A minibinder along the edge strand of an Asp23/Gls24 family protein

The starting design was a 66-residue minibinder that lay along an exposed strand of its target, an Asp23/Gls24 family envelope stress response protein from candidate phyla bacteria. The structures were computed, as was every verdict on whether binding rose, fell or held; nothing was measured.

Target sequence: MEKERAYRVEKKVLVELVRKIVKEVEGVYSIKKGMLGGGIRIKQPPEGVEIWLGLIIKRGVSIPAVVEEVQSKLKKEIEATLGISVKKIGIVIKKIKF

Starting design: GDEDGDLELVFVINRDFEDGKYEIGVKTGDKEFAEAFKKNKDDPAAQAKLVDEFAEKLAEEKLKAA

Computed backbone of the complex, before any changes:
């Protein structure tokens, strides 16, 4: 029996959706600019999507709380919108903006 | 402006939804913080609290230097 392949989504679609969702989260100053995908890295192994992004956070917010909201919102909205499974979300906090 | 900002901090926060694992990592030159963080390696809630305390400490130091 062959294993069922996971859905694959064009990387650009995922990057745009991630960017939109993250901008909605209070406490995020910006997504750290990177080489490809504006600081968003995506892997799509068969078992689910893995997302990595760098953030700049506003001063005066709880970093763990903001990150939890970002991770929860990304998982829920990506799965609802694209019908794919999100397995991992990693967030790198690069700076705090004053 | 300056894309480095006022503070250079690297916190890595990973969430694995398959096994529910939640990990916080830190890359810093502050040895006291790094030791406190390592001492709490089995307590993600304590590590999360240390992240916020460290960020506030650095913000206070930055403001005093101005």
């Amino acid at each position: 029996m062959e294993k069922e392949r996971a859905y694959r989504v064009e990387k650009k679609v995922l990057v745009e959706l991630v960017r939109k969702i993250v901008k909605e989260v209070e406490g995020v100053y910006s997504i750290k600019k990177g080489m490809l995908g504006g600081g968003i890295r995506i892997k799509q192994p068969p078992e689910g999507v893995e997302i990595w992004l760098g953030l700049i956070i506003k001063r005066g917010v709880s970093i763990p709380a903001v990150v939890e909201e970002v991770q929860s919102k990304l998982k829920k909205e990506i799965e609802a919108t694209l019908g794919i499974s999100v397995k991992k979300i990693g967030i790198v906090i690069k700076k705090i903006k004053f | 402006g300056d894309e480095d900002g006022d503070l250079e901090l690297v916190f890595v926060i990973n969430r694995d939804f398959e096994d529910g694992k939640y990990e916080i990592g830190v890359k810093t030159g502050d040895k006291e913080f790094a030791e406190a963080f390592k001492k709490n390696k089995d307590d993600p809630a304590a590590q999360a609290k240390l992240v916020d305390e460290f960020a506030e400490k650095l913000a206070e130091e930055k403001l005093k230097a101005a």

Binder residues 9 to 17 paired through backbone hydrogen bonds with the target stretch from Lys94 back to Lys87. The binder's second helix lay across target Arg59, Ser62, Ile63 and Pro64. Each step below was made on the current lead, initially this design.

The first step was L7I, in the binder's first strand, where leucine rested against target Ile96 and Phe98. Under L7I, the predicted affinity did not move appreciably. Isoleucine kept the Phe98 contact and met Ile96 through a backbone hydrogen bond, so either hydrophobic shape seemed to serve. Leu7 stayed.

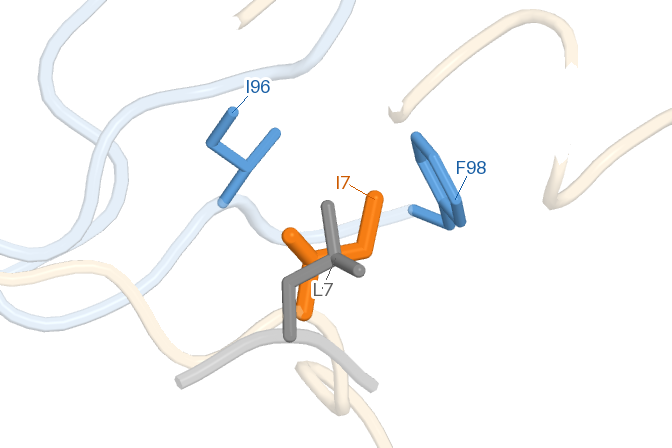
L7I beside target Ile96 and Phe98, with the old side chain gray, the new one orange and target residues blue. Only one of the repeated predictions is pictured each time, with dashes for its possible hydrogen bonds; the text goes by what most predictions agree on, which may be fewer bonds.

Next came F17G, in the loop after the second strand. The ring lay among target Gln71, Lys75, Val86, Lys87 and Ile89, and the backbone bonded to Lys87. Predicted binding was diminished, and the complex could no longer be modelled with confidence. Glycine probably left that surface uncovered and loosened the loop.

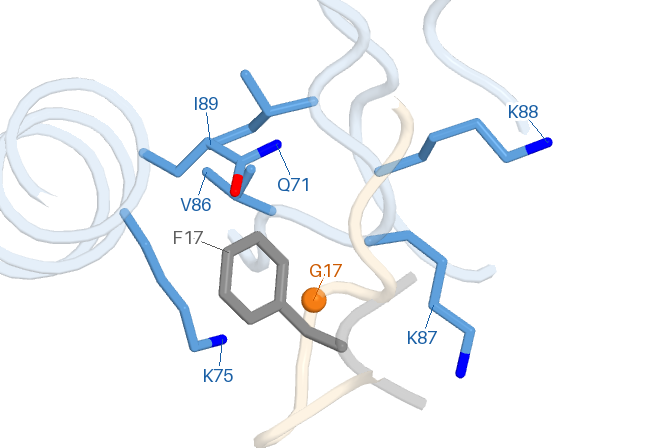
F17G with target Gln71, Lys75, Val86, Lys87, Lys88 and Ile89.

R15L replaced a second-strand arginine that leaned on target Gln71 and paired by its backbone with Ile89. Against the target, this variant was predicted to perform worse than the current lead. No reliable placement emerged, so I can only infer that a branched hydrocarbon suited these polar surroundings less than a long, charged chain.

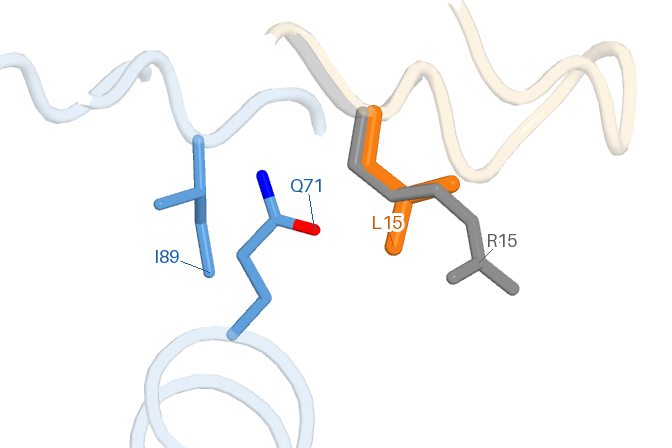
R15L with target Gln71 and Ile89.

E18D shortened a loop acid that touched target Lys87. Under this mutation, computed affinity stayed about level. Aspartate kept the contact and formed a salt bridge with the lysine, but an ion pair at the rim, competing with water, may be worth little. Glu18 was retained.

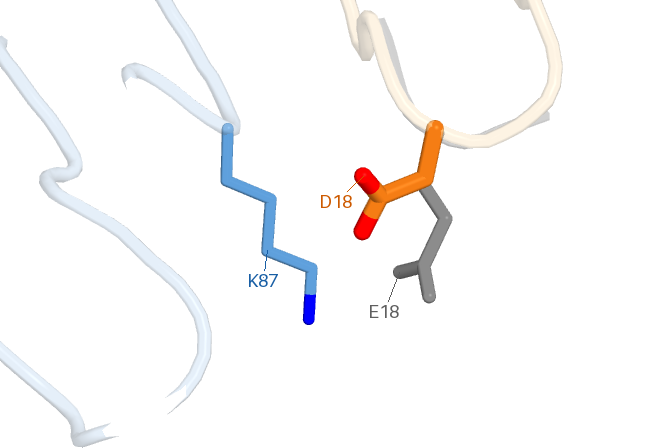
E18D beside target Lys87.

D52T was examined in the second helix, where the aspartate hydrogen-bonded to target Ser62 and to the backbone of Ile63. Binding was predicted to weaken, and the binder's position became uncertain. A carboxylate is well suited to capping the start of a helix, here the target's at Ile63, and neutral threonine probably could not take over that role.

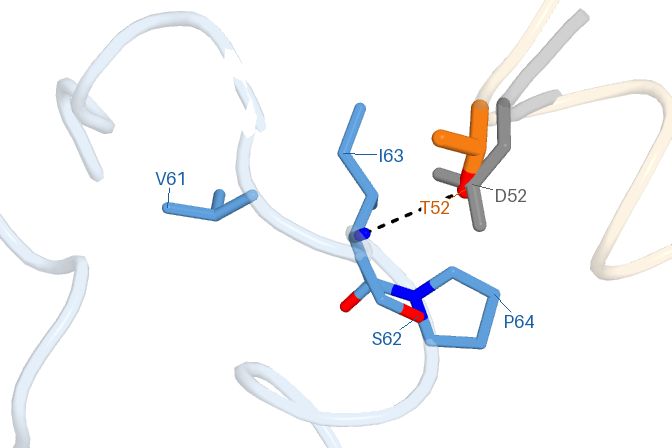
D52T with target Val61, Ser62, Ile63 and Pro64.

I13F changed the middle of the second strand. Isoleucine touched target Val67, while its backbone bonded to Gln71 and Ile91. The variant performed far better in the prediction and became the current lead. Phenylalanine preserved those interactions and also reached Ile63, Pro64 and Ile93, apparently filling a hydrophobic hollow between the target's helix and strand. Elsewhere, binder Arg15 gained a hydrogen bond to Gln71, and binder Glu56 lost its salt bridge with Arg59.

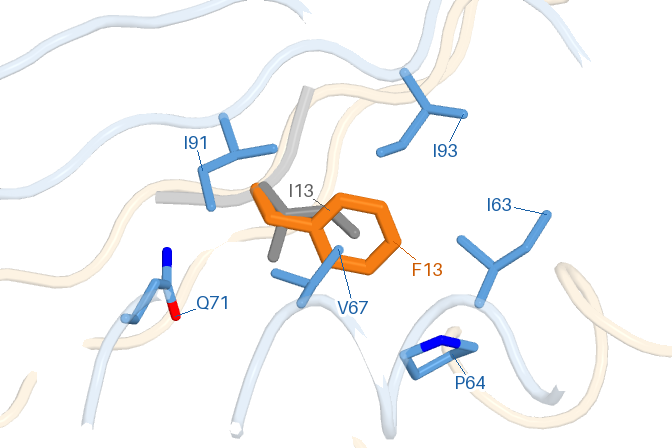
I13F among target Ile63, Pro64, Val67, Gln71, Ile91 and Ile93.

L9P fell in the link between the binder's first two strands, where leucine touched target Ile96 and made a backbone hydrogen bond with Lys94. Under L9P, predicted affinity was little changed. Proline, which has no amide hydrogen to donate, held no lasting contact with the target. Binder Leu7 picked up Lys94, but Phe11 lost Ile63 and Arg15 its bond to Gln71. The contacts do not explain why this cost so little. Leu9 remained.

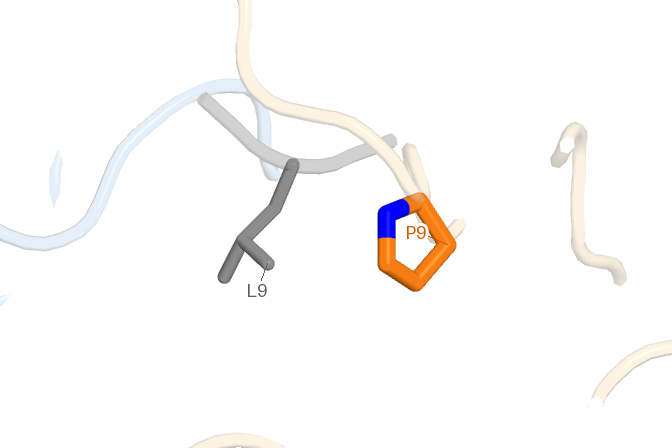
L9P, with the old binder laid onto the new pose and no target residue near enough to draw.

L9V was then examined at the same leucine, with its Ile96 contact and Lys94 backbone bond. Modelled binding was enhanced, and this became the current lead. Valine kept both and added contacts with target Ile93, Lys94 and Lys95, although binder Arg15 lost its hydrogen bond to Gln71. A compact side chain that favors extended backbone probably let the chains sit closer.

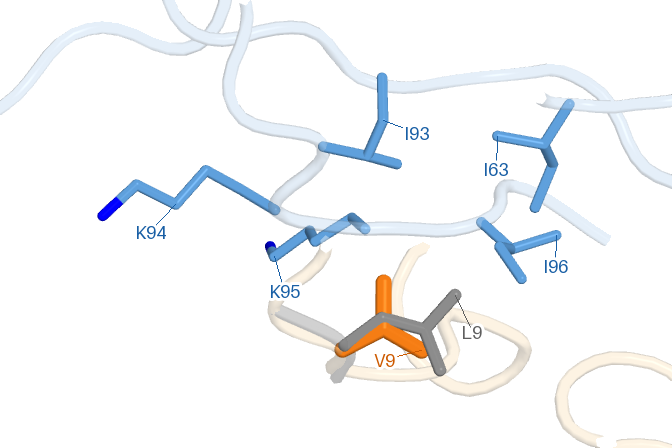
L9V with target Ile63, Ile93, Lys94, Lys95 and Ile96.

L7E put a charge where leucine covered target Ile96 and Phe98 and by now also bonded to the Ile96 backbone. The variant was predicted to do worse than the current lead. Glutamate made no stable contact, and its binder neighbors loosened too, Asp6 and Glu8 losing contact with Lys95 and Asp6 its salt bridge to Lys97. Since isoleucine had been tolerated, this patch seemed to need a hydrophobic partner.

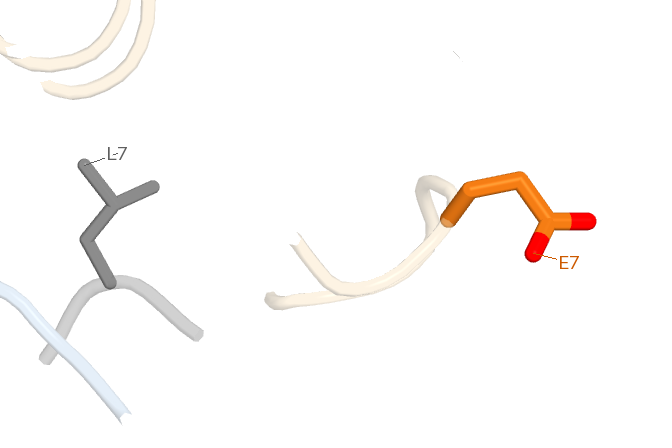
L7E, with the old binder superimposed on the new pose and no target residue close enough to show.

D6E lengthened a first-strand acid that lay against target Lys95 and formed salt bridges with both Lys95 and Lys97. Under D6E, predicted affinity moved upward, and the mutation joined the current lead. Glutamate kept only the Lys95 interactions, but binder Gly5 gained a backbone hydrogen bond with Phe98, and Glu18 touched Lys87. Glutamate suits strands better than aspartate does, so the benefit may have come from longer backbone pairing.

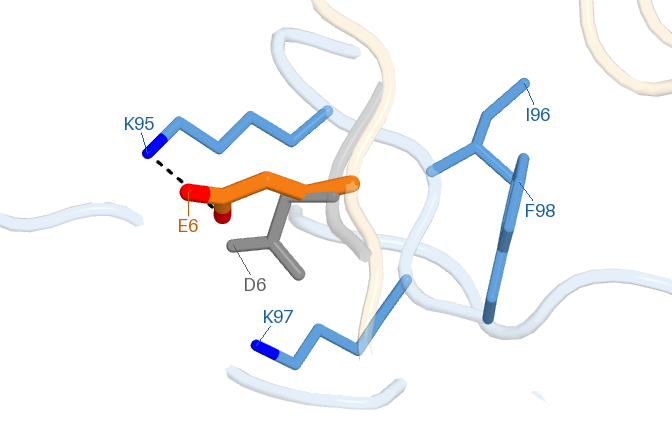
D6E with target Lys95, Ile96, Lys97 and Phe98.

A48L was examined in the second helix, where alanine sat against target Pro64. Computed binding was diminished. Leucine still touched the proline, but binder Phe13 no longer did, and Phe17 lost Gln71. The extra bulk probably propped the surfaces apart, so Ala48 was kept.

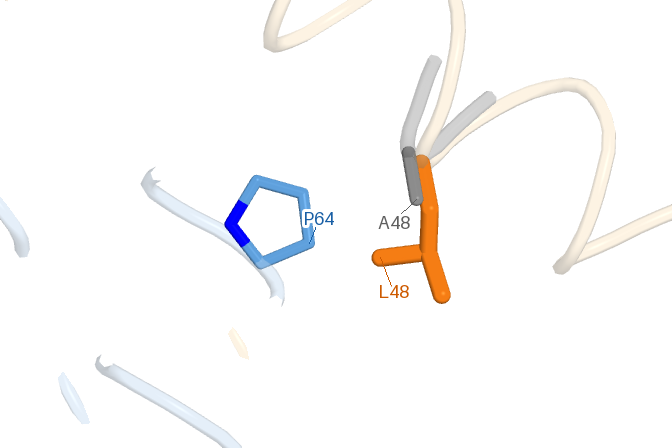
A48L against target Pro64.

R15K returned to the arginine, whose only steady interaction was now its backbone bond with target Ile89. The variant was predicted to be on par with the current lead, and lysine kept that same bond. Read alongside the earlier leucine, this suggested that a flexible, charged chain mattered more than arginine's particular tip. Arg15 stayed.

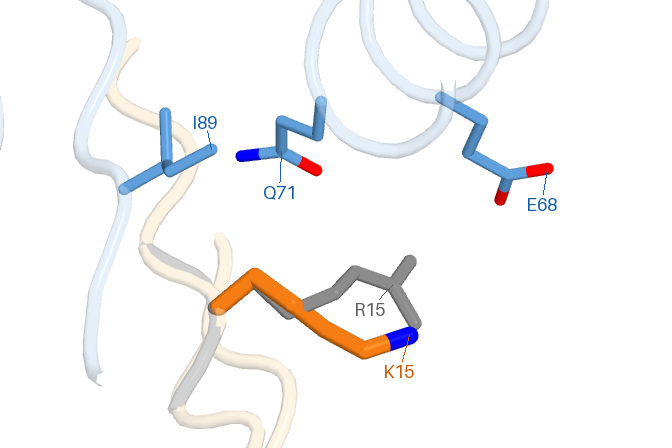
R15K with target Glu68, Gln71 and Ile89.

F17S placed a small polar residue where the ring touched target Gln71, Lys75, Lys87 and Ile89. Under F17S, predicted affinity fell sharply. Serine kept the backbone pairing with Lys87 and added hydrogen bonds to the Val86 and Lys87 backbone, while binder Arg15 gained a salt bridge with Glu68 and Val9 lost side-on contact with Lys94. The new polar bonds apparently could not replace the ring's broad coverage.

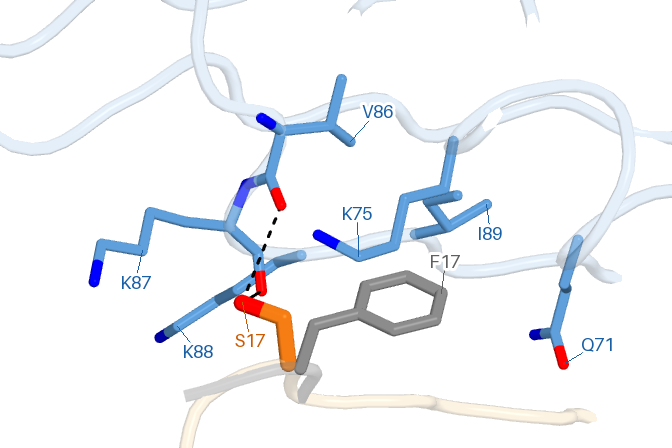
F17S with target Gln71, Lys75, Val86, Lys87, Lys88 and Ile89.

V9Y was examined next, replacing the valine that nestled against target Ile93 through Ile96 and bonded to Lys94. Predicted binding was greatly diminished. Tyrosine only grazed Ile93 and Lys94. Binder Gly5 and Leu7 lost their backbone bonds and Leu63 left Phe98, with a new salt bridge from Asp4 to Lys95 in return. The ring was probably too large for a site that had accepted leucine, proline and valine.

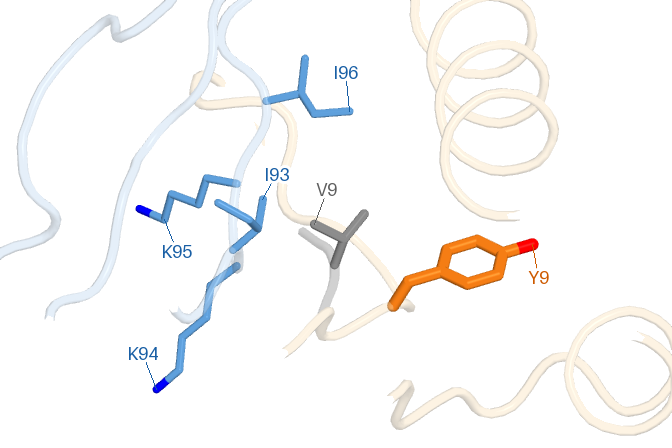
V9Y with target Ile93, Lys94, Lys95 and Ile96.

F13Y added a hydroxyl to the ring seated among target Ile63, Pro64, Val67 and Ile93. Against the target, this variant was predicted to perform far worse than the current lead. Tyrosine kept the backbone bonds and most contacts but lost Pro64; binder Val9 eased away from Lys94 and Lys95, and Arg15 touched Gln71. The hollow likely offered the hydroxyl neither room nor a bonding partner.

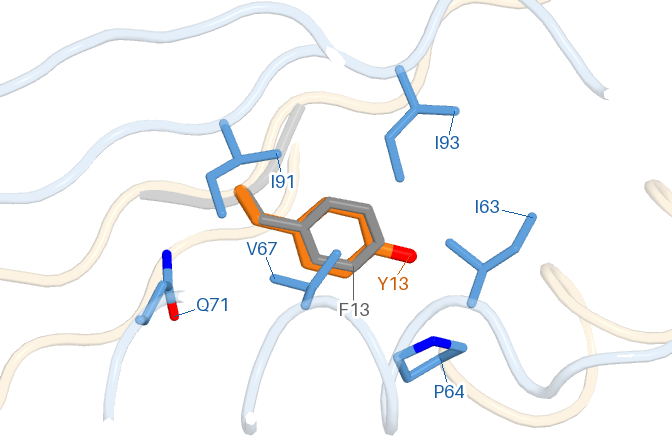
F13Y among target Ile63, Pro64, Val67, Gln71, Ile91 and Ile93.

F17W enlarged the ring lying on target Gln71, Lys75, Lys87 and Ile89. Under F17W, computed affinity held roughly steady. Tryptophan covered much the same ground, touching Lys88 in place of Lys87 while keeping the backbone bond to the latter. A large aromatic of either kind seemed sufficient, and Phe17 was retained.

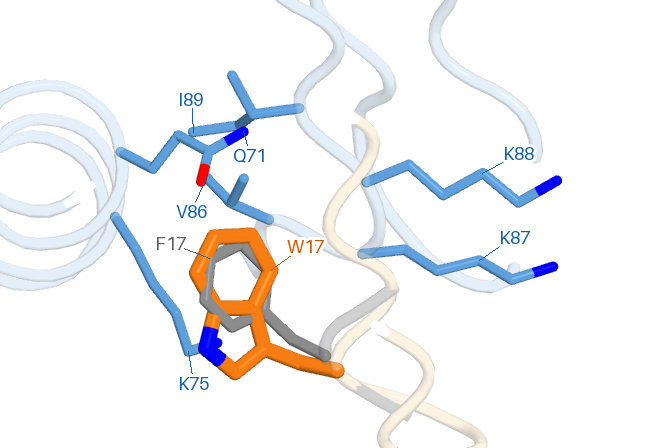
F17W with target Gln71, Lys75, Val86, Lys87, Lys88 and Ile89.

The best design overall carried D6E/L9V/I13F. It was predicted to bind far better than the starting design, with a confidently modelled interface.

Final design: GDEDGELEVVFVFNRDFEDGKYEIGVKTGDKEFAEAFKKNKDDPAAQAKLVDEFAEKLAEEKLKAA

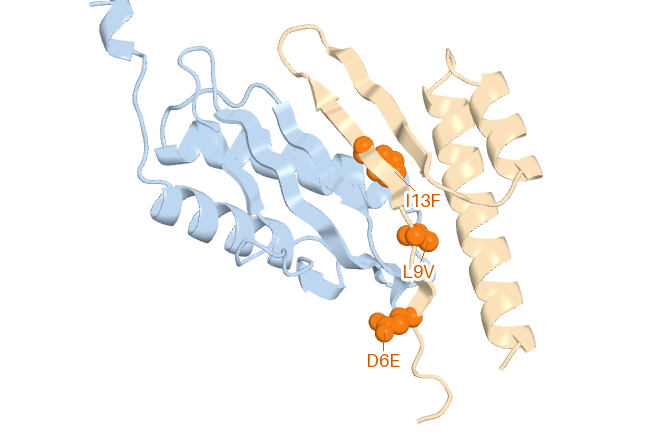
The final complex, with the target pale blue, the binder pale orange and the side chains that differ from the start as orange spheres.

For this target, the predictions favor a binder that pairs backbone to backbone along Lys87 to Phe98 and anchors that pairing with well-fitted hydrophobic side chains. Phenylalanine at binder position 13, against target Ile63, Pro64, Val67 and Ile93, gave the largest predicted gain. Position 17 needs a large aromatic over Gln71, Lys75 and Ile89, position 9 does best with a compact valine, and position 7 wants leucine or isoleucine by Ile96 and Phe98. In the binder's helix, the predictions favor a small residue at 48 facing Pro64 and aspartate at 52 facing Ser62 and Ile63. At the polar margins they prefer glutamate to aspartate at 6, and accept arginine or lysine at 15 and either acid at 18.

They argue against a hydroxyl on the ring at 13, bulk at 9 or 48, a small residue at 17, an acid at 7, leucine at 15 and threonine at 52. Extra salt bridges were a poor guide to predicted affinity, which more often followed close hydrophobic fit and intact strand pairing.